The binder, a nanobody, covers a patch of the DUF3757 domain-containing protein from Trinickia where several loops meet a short helical stretch and a strand. The patch mixes charged side chains with prolines and aromatic rings.

Target: MPNLNRYVRAVSLLCVIAVGHAEATTLTGIFSGQGRPCWGRLRLTSKTIEWTTPYSACKATAYDVVEQDLKSKAPIASYRLKQRNSACRFPYISVKFDPAYPDYWQLVGYASKKAFEQRKEDGPEQQDQRLECSARKLE

Starting nanobody: EVKLVESGGGLVQPGGSLRLSCAASGSTSSIRLMGWYRQTPGKQRDLVADILTARFIFYGDSVKGRFTISRDNTKNTVYLQMNSLKPEDTAVYYCYGDSWRAVEYWGQGTQVTVSS

Here is the predicted structure of the unmutated complex.
């Protein structure tokens, strides 16, 4: 009878390539909003953030990083915008990834500092104070 | 499945008012944006107004200041109050809804005619 041990041990248990690349300390990219309420782009560089939607147009401005965890399975970064033009409704913006939805990032614009502080609450009052968008990361 | 049903269209004189309603039924928890488009024969549908929340409302330039969109989430209904109506507002008005995944839902349309 054929032996169950016919398989030669596969040579490649690959070397875990130790990607000695530290996680980037800065998230960058261009995020394209999906669906009518989110048409537009968020452009994030190491120095500026810019975000246009049907409801708000934030011109490029410097930011402070107020929350960041880029090494977990669900990366997140949150920004306080330093200079806002009058059409920009979001003093705070989060960029998040949910591994349950791997084709999309989540962009969240918070209408105030208080709305950002309450970001982990998800009742109707909190939802009224923020814009949430699914987006594809282009770069 | 989501179903959108419009009501409130009709014939009105210039300067008059109408109120459109759109009730959503079915799997309505997937709908985040609701709004109104309008279409005249031979043209593409134009965005009139949409609403995510009372805080996030958009109006097309031609209706800003004359039309008001509002939403009652307990009834899953969106309203369009149309004041100071002009002959150029004559169109079929369509309710629409949009989901998180960019799935669009459309109503059957209701005719609005503004004629002296």
């Amino acid at each position: 009878m054929p032996n169950l041990n016919r398989y030669v041990r596969a040579v490649s248990l690959l070397c875990v390539i130790a990607v000695g690349h530290a996680e980037a300390t800065t998230l960058t990219g261009i995020f394209s909003g999906q669906g009518r309420p989110c048409w537009g782009r968020l452009r994030l560089t190491s120095k500026t953030i810019e975000w246009t939607t049907p409801y708000s147009a934030c011109k490029a401005t410097a930011y402070d990083v107020v929350e960041q965890d880029l090494k977990s399975k669900a990366p997140i970064a949150s920004y306080r915008l330093k200079q806002r033009n009058s059409a920009c409704r979001f003093p705070y913006i989060s960029v998040k990834f949910d591994p349950a939805y791997p084709d999309y990032w989540q962009l969240v614009g918070y209408a105030s500092k208080k709305a950002f502080e309450q970001r982990k609450e998800d009742g109707p009052e909190q939802q009224d104070q923020r814009l949430e968008c699914s987006a594809r990361k282009l770069e | 499945e989501v179903k959108l049903v419009e009501s409130g269209g009709g014939l009105v004189q210039p300067g008059g008012s109408l109120r459109l309603s759109c009730a959503a039924s079915g799997s309505t928890s997937s709908i985040r944006l609701m709004g109104w488009y309008r279409q005249t024969p031979g043209k593409q549908r134009d965005l009139v107004a949409d609403i995510l929340t009372a805080r996030f409302i958009f109006y097309g330039d031609s209706v800003k200041g004359r039309f008001t969109i509002s939403r009652d989430n307990t009834k899953n209904t969106v309203y369009l109050q149309m004041n100071s109506l002009k002959p150029e507002d004559t169109a079929v008005y369509y309710c629409y809804g949009d989901s998180w995944r960019a799935v669009e839902y459309w109503g059957q349309g209701t005719q609005v005619t503004v004629s002296s």

Residues are numbered sequentially along each chain, not by an antibody scheme. At the start, all three binding loops (CDR1, CDR2 and CDR3) and some framework residues gather around the target's Arg36 and Pro37. CDR2 also reaches the target's Tyr55, Arg89, Phe90 and Asp128 through Leu131. Every structure and every verdict on binding here comes from prediction, not measurement.

## Candidate 1: L33I/D50S

With L33I in CDR1 and D50S in CDR2, the modelled interaction gets much weaker than at the start. Leu33 rests against the target's Arg36 and Pro37, while Asp50 forms a salt bridge with that arginine and a hydrogen bond to target Tyr55. Losing the charge or reshaping the leucine could be responsible, but the candidate has no reliable pose to inspect.

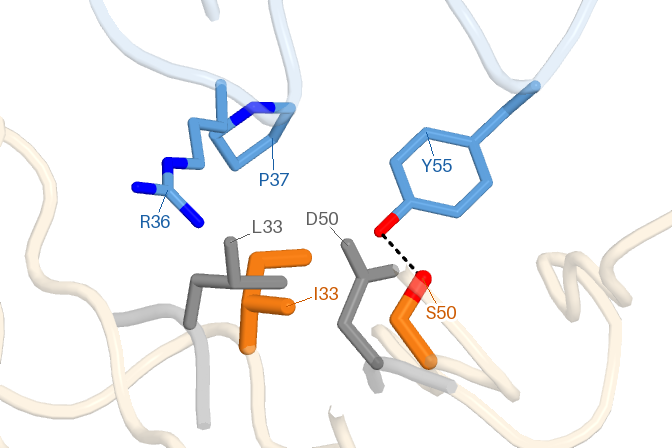
L33I/D50S near Arg36, Pro37 and Tyr55, with old side chains gray, new ones orange and target residues blue. Throughout, dashed lines are the polar contacts of just the one model drawn; the description keeps to bonds found in a majority of the models.

## Candidate 2: R55S

The CDR2 replacement R55S strengthens the modelled interaction and becomes the running best. Arg55 lies against the target's Asp128 and Gln129, and its backbone hydrogen-bonds to target Arg89. Serine keeps that bond and adds hydrogen bonds to Asp128 through both backbone and hydroxyl. A small polar residue apparently fits here better than a long, positive one.

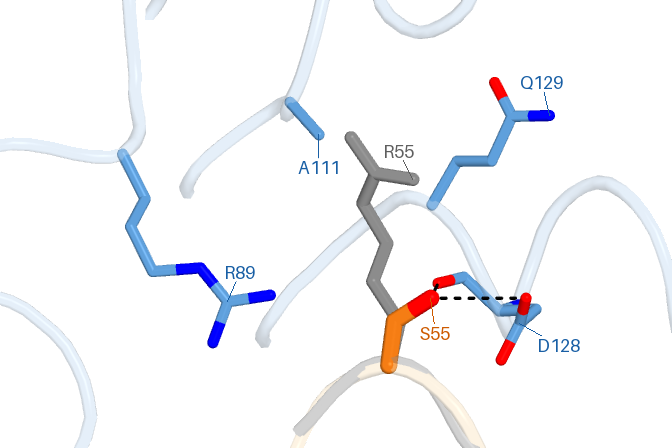
R55S beside the target's Arg89, Asp128 and Gln129.

## Candidate 3: D50N/A54S

Two CDR2 replacements, D50N/A54S, leave the modelled interaction far weaker. Asparagine resembles Asp50 in shape but lacks the charge that pairs with target Arg36, while Ala54 only grazes target Asp128. The missing charge is a plausible cause, though the replacements are not tested separately and no dependable pose emerges.

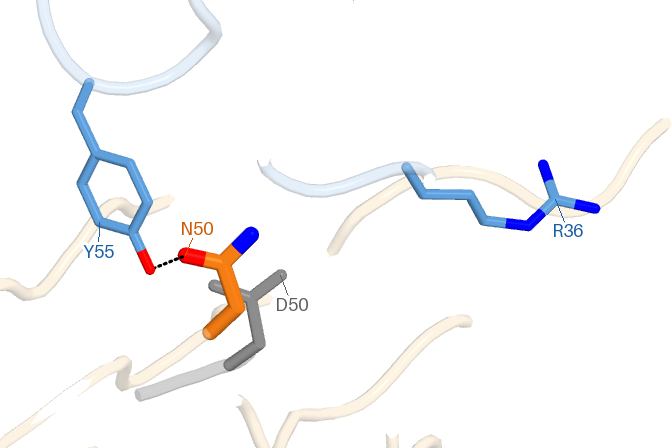
D50N with the target's Arg36 and Tyr55.

## Candidate 4: F56L/W100Q

F56L in CDR2 joins W100Q in CDR3, and the modelled interaction weakens sharply. In the running best, Phe56 nestles among the target's Tyr55, Arg89, Phe90, Arg130 and Leu131, and Trp100 touches target Ser134. Removing both aromatic side chains probably sacrifices packing, but the new complex is too uncertain to show it.

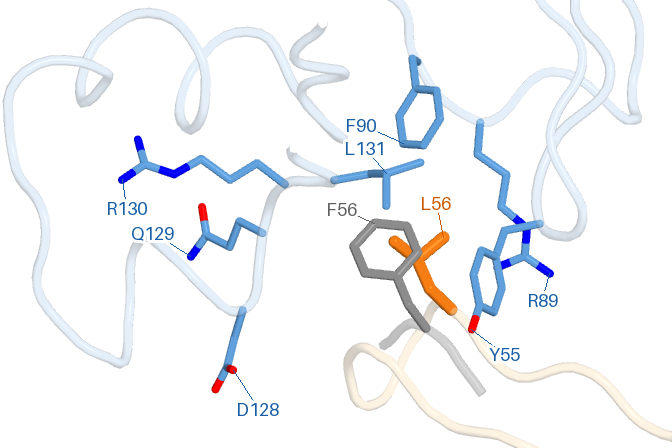
F56L among the target's Tyr55, Arg89, Phe90 and Leu131.

## Candidate 5: F56I/Y96H

Pairing F56I with Y96H in CDR3 gives a much weaker modelled interaction. Isoleucine puts a branched side chain in place of the flat Phe56 ring, and histidine shrinks the ring that leans on target Arg36. Either could loosen the fit, and the binder can no longer be placed with confidence.

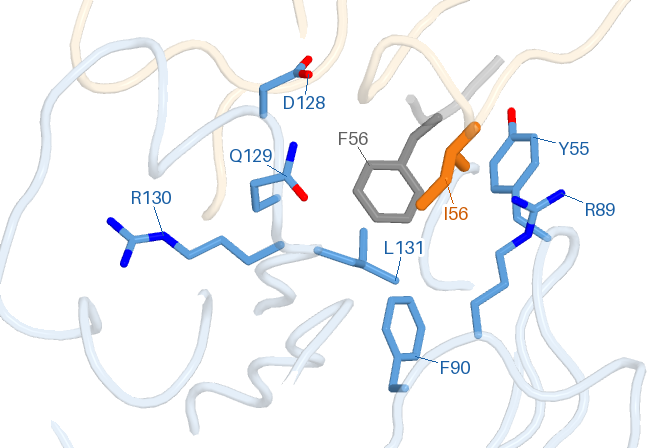
F56I with the target's Tyr55, Phe90, Arg130 and Leu131.

## Candidate 6: F58I/S99T

With F58I in CDR2 and S99T in CDR3, the modelled interaction gets stronger, and both are carried forward. Phe58 only brushes the target, whereas Ile58 settles against its Pro54 and Tyr55, suggesting a better hydrophobic fit. Binder position 99 makes no lasting contact before or after.

Contacts around target Arg36 also rearrange. It loses its Asp50 salt bridge and Leu33 packing, but gains a salt bridge with the binder's Glu104 and a hydrogen bond with Tyr96. Neither replacement can be credited alone.

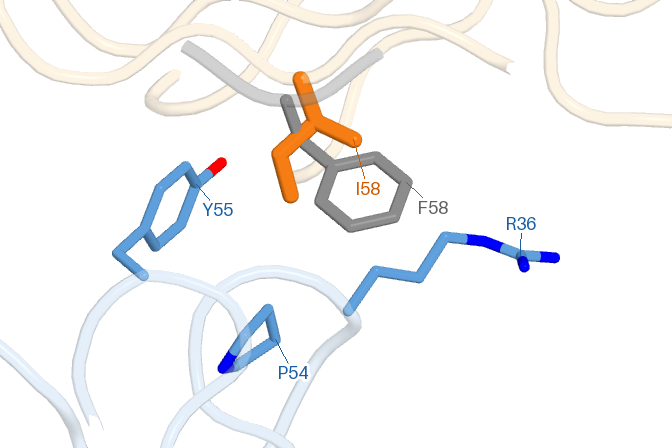
F58I near the target's Arg36, Pro54 and Tyr55.

## Candidate 7: S55R/F56L

S55R/F56L restores the original arginine and shrinks its neighbour, making the modelled interaction far weaker. Arg55 keeps the backbone bond to target Arg89 but loses serine's bonds to target Asp128, and the binder's Thr53 loses its bond there too. Leu56 reaches only the target's Tyr55 and Arg89. Both polar and hydrophobic losses probably contribute, despite a new contact between binder Asp98 and target Pro37.

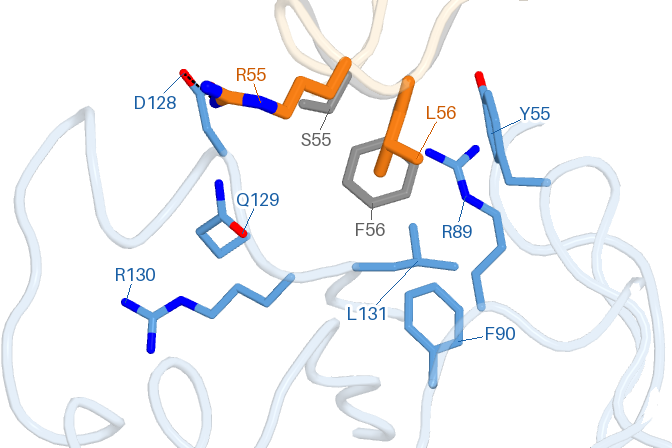
S55R/F56L beside the target's Tyr55, Arg89 and Asp128.

## Candidate 8: D50P/F56L

Under D50P/F56L, the modelled interaction is much weaker. Proline cannot supply Asp50's hydrogen bond to target Tyr55 and may strain the backbone, while leucine offers less surface than Phe56. Without a trustworthy pose, these remain chemical inferences.

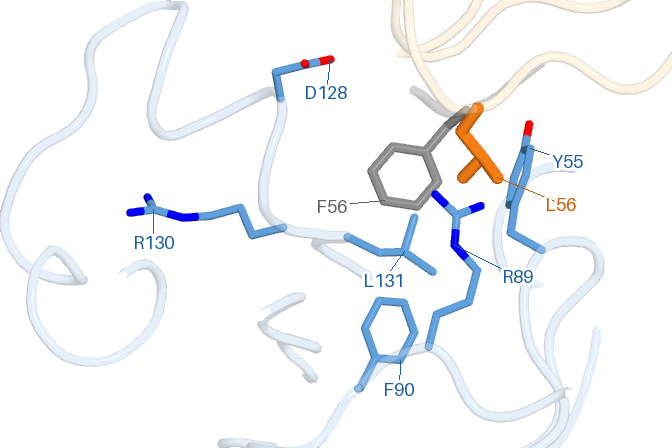
F56L laid onto the earlier design's pose, near the target's Tyr55, Phe90 and Leu131.

## Candidate 9: F56W/D98W

F56W/D98W puts tryptophans in CDR2 and CDR3, and the modelled interaction gets weaker. Trp56 retains most of phenylalanine's partners but misses target Arg130. Trp98 trades aspartate's hydrogen bond to the target's Arg36 backbone for packing against Gly35, Pro37 and Cys38.

The binder shifts, perhaps to accommodate the bulk. Its Arg32 gains salt bridges with the target's Asp122 and Glu132, but Leu52 leaves target Pro37 and Thr53 loses its bond to target Asp128. New contacts need not repay the ones they displace.

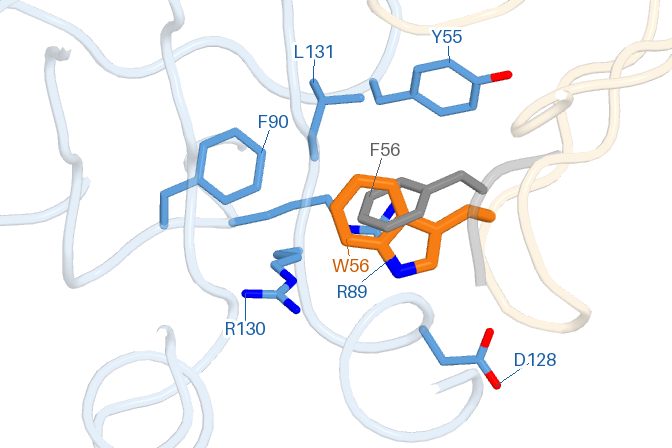
F56W among the target's Tyr55, Arg89, Phe90 and Arg130.

## Candidate 10: T53Q/F56V

The CDR2 pair T53Q/F56V greatly weakens the modelled interaction. Glutamine may be too long to reproduce Thr53's hydrogen bond to target Asp128, and valine too small to fill the space of Phe56. No reliable pose is available to check either idea.

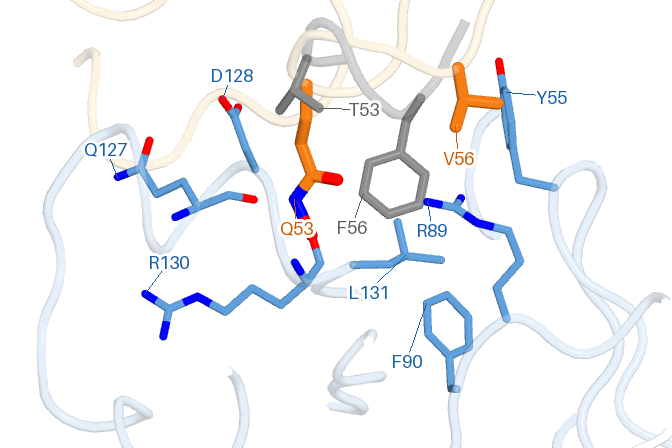
T53Q/F56V with the target's Tyr55, Phe90 and Asp128.

## Candidate 11: S29D/A102F

S29D in CDR1 and A102F in CDR3 yield a stronger modelled interaction and a new running best. Ala102 touches only target Gln34, while phenylalanine also spreads across the target's Gly35, Tyr104 and Ser134. Binder position 29 has no persistent contact in either form. The added packing is the likelier explanation, although neither replacement is tested alone.

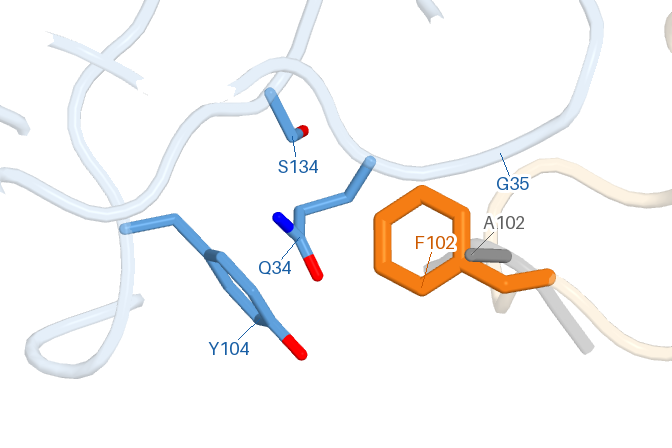
A102F beside the target's Gln34, Gly35, Tyr104 and Ser134.

## Candidate 12: D98E

After D98E in CDR3, the modelled interaction is stronger, so the replacement is kept. Glutamate preserves aspartate's hydrogen bond to the target's Arg36 backbone and adds packing against Gly35 and Arg36. Its extra methylene seems to bring more surface to this target loop without giving up the polar contact.

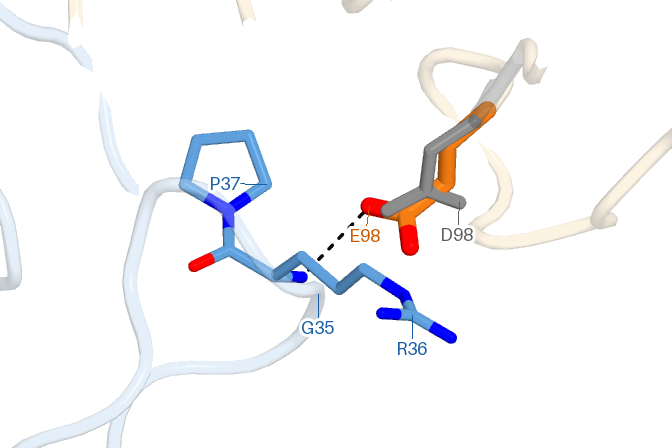
D98E next to the target's Gly35, Arg36 and Pro37.

## Candidate 13: T53Y

T53Y alone makes the modelled interaction much weaker. Threonine both touches and hydrogen-bonds to target Asp128, whereas tyrosine lies against the target's Gln127 and Asp128 without that bond. Both side chains carry a hydroxyl, but tyrosine probably holds it too far out.

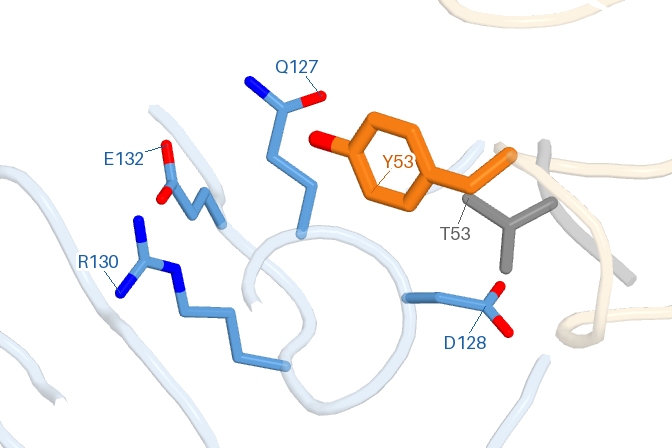
T53Y near the target's Gln127, Asp128 and Arg130.

## Candidate 14: L33F/T53R

Combining L33F with T53R weakens the modelled interaction. Phe33 meets the target's Arg36 and Pro37, as leucine does. Arg53 leaves target Asp128 and bonds instead to the backbone of Gln127 and Arg130, so an opposite charge nearby does not guarantee a salt bridge. The binder's Arg32 also loses its packing against target Pro37, and Asp50 its bond to target Tyr55, which may add to the cost.

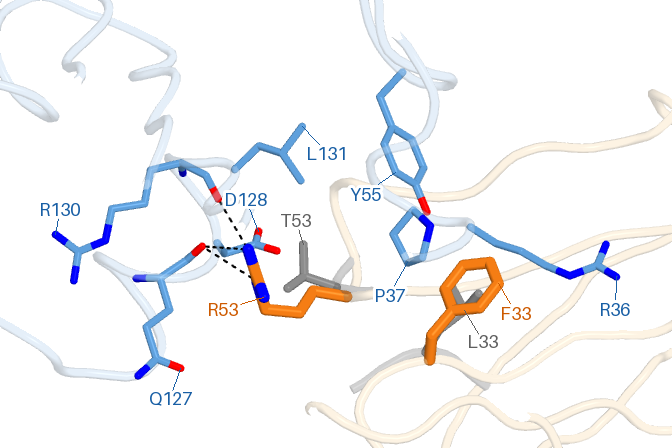
L33F/T53R with the target's Arg36, Pro37, Gln127 and Asp128.

## Candidate 15: L33M/F56M

With two methionines, L33M/F56M, the modelled interaction gets weaker. Met33 keeps target Pro37 but loses Arg36, and Met56 keeps all of phenylalanine's partners except target Arg89. The binder's Ser55 also loses some contact with target Asp128, and Phe102 leaves target Ser134. Flexible side chains may hold these surfaces less firmly.

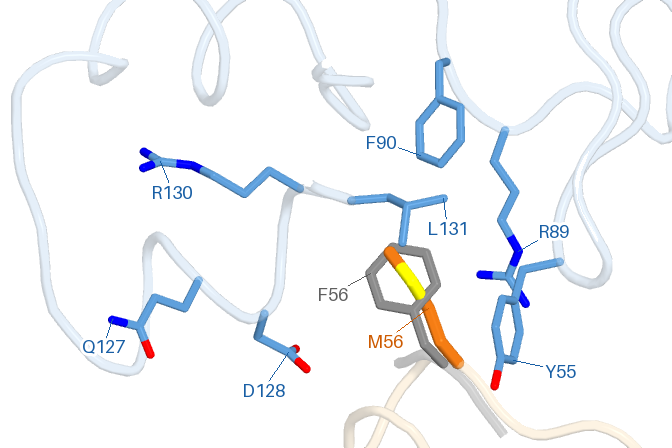
F56M among the target's Tyr55, Arg89, Phe90 and Leu131.

## Candidate 16: F56R

The single replacement F56R produces a far weaker modelled interaction. It puts a positive charge where the ring sits among hydrophobic groups and the target's Arg89 and Arg130. Repulsion and lost packing are both plausible, though the resulting pose is unreliable.

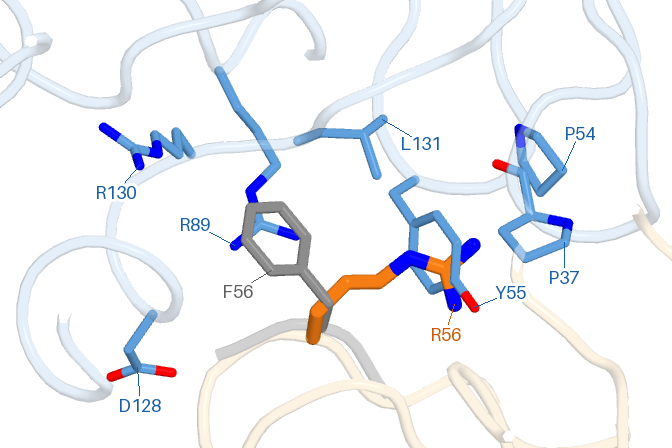
F56R laid onto the earlier design's pose, near the target's Tyr55, Arg89 and Arg130.

## Candidate 17: R32N/L33F

When CDR1 receives R32N/L33F, the modelled interaction becomes much weaker. Arg32 rests on target Pro37 and hydrogen-bonds to the backbone of target Glu132, but the shorter asparagine makes no sustained contact. Phe33 retains leucine's partners, yet binder Asp50 loses its bond to target Tyr55, as in the other L33F candidate. Lost reach and local crowding may both matter.

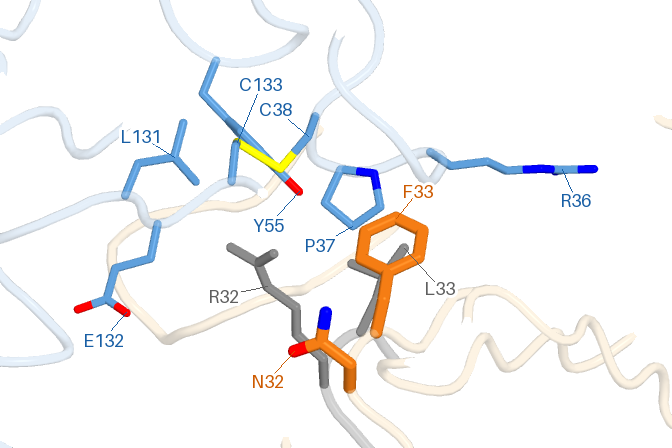
R32N/L33F beside the target's Arg36, Pro37, Tyr55 and Glu132.

## What the predictions favor

Candidate 12 is the best overall, carrying S29D/R55S/F58I/D98E/S99T/A102F. Its modelled interaction is far stronger than that of the starting nanobody.

Final nanobody: EVKLVESGGGLVQPGGSLRLSCAASGSTDSIRLMGWYRQTPGKQRDLVADILTASFIIYGDSVKGRFTISRDNTKNTVYLQMNSLKPEDTAVYYCYGETWRFVEYWGQGTQVTVSS

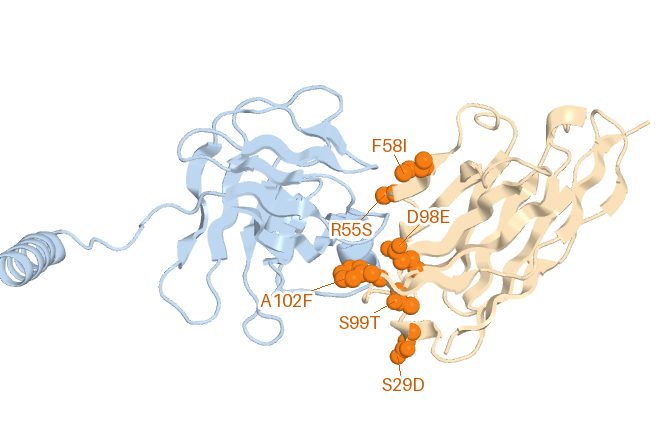
The final complex, with the target pale blue, the binder pale orange and side chains that differ from the start as orange spheres.

In CDR2, the predictions favor phenylalanine at 56, set among the target's Tyr55, Arg89, Phe90, Arg130 and Leu131. Short hydroxyl side chains at binder positions 53 and 55 suit target Asp128, while Asp50 bonds to target Tyr55 and Ile58 lies against it.

Around the target's Arg36 and Pro37, they favor a mix of packing and polar contacts: the binder's long Arg32, aliphatic Leu33 and Leu52, hydrogen-bonding Tyr37 and Tyr96, and acidic Glu98 and Glu104. An aromatic ring at binder position 102 extends the interface to the target's Tyr104 and Ser134.

The clearest things to avoid in the binder are arginine at 55 or 56 and tyrosine at 53. Every other replacement tried at 32, 33, 50, 53 or 56, like tryptophan at 98, also accompanies a weaker modelled interaction, though only in pairs that leave the individual costs uncertain.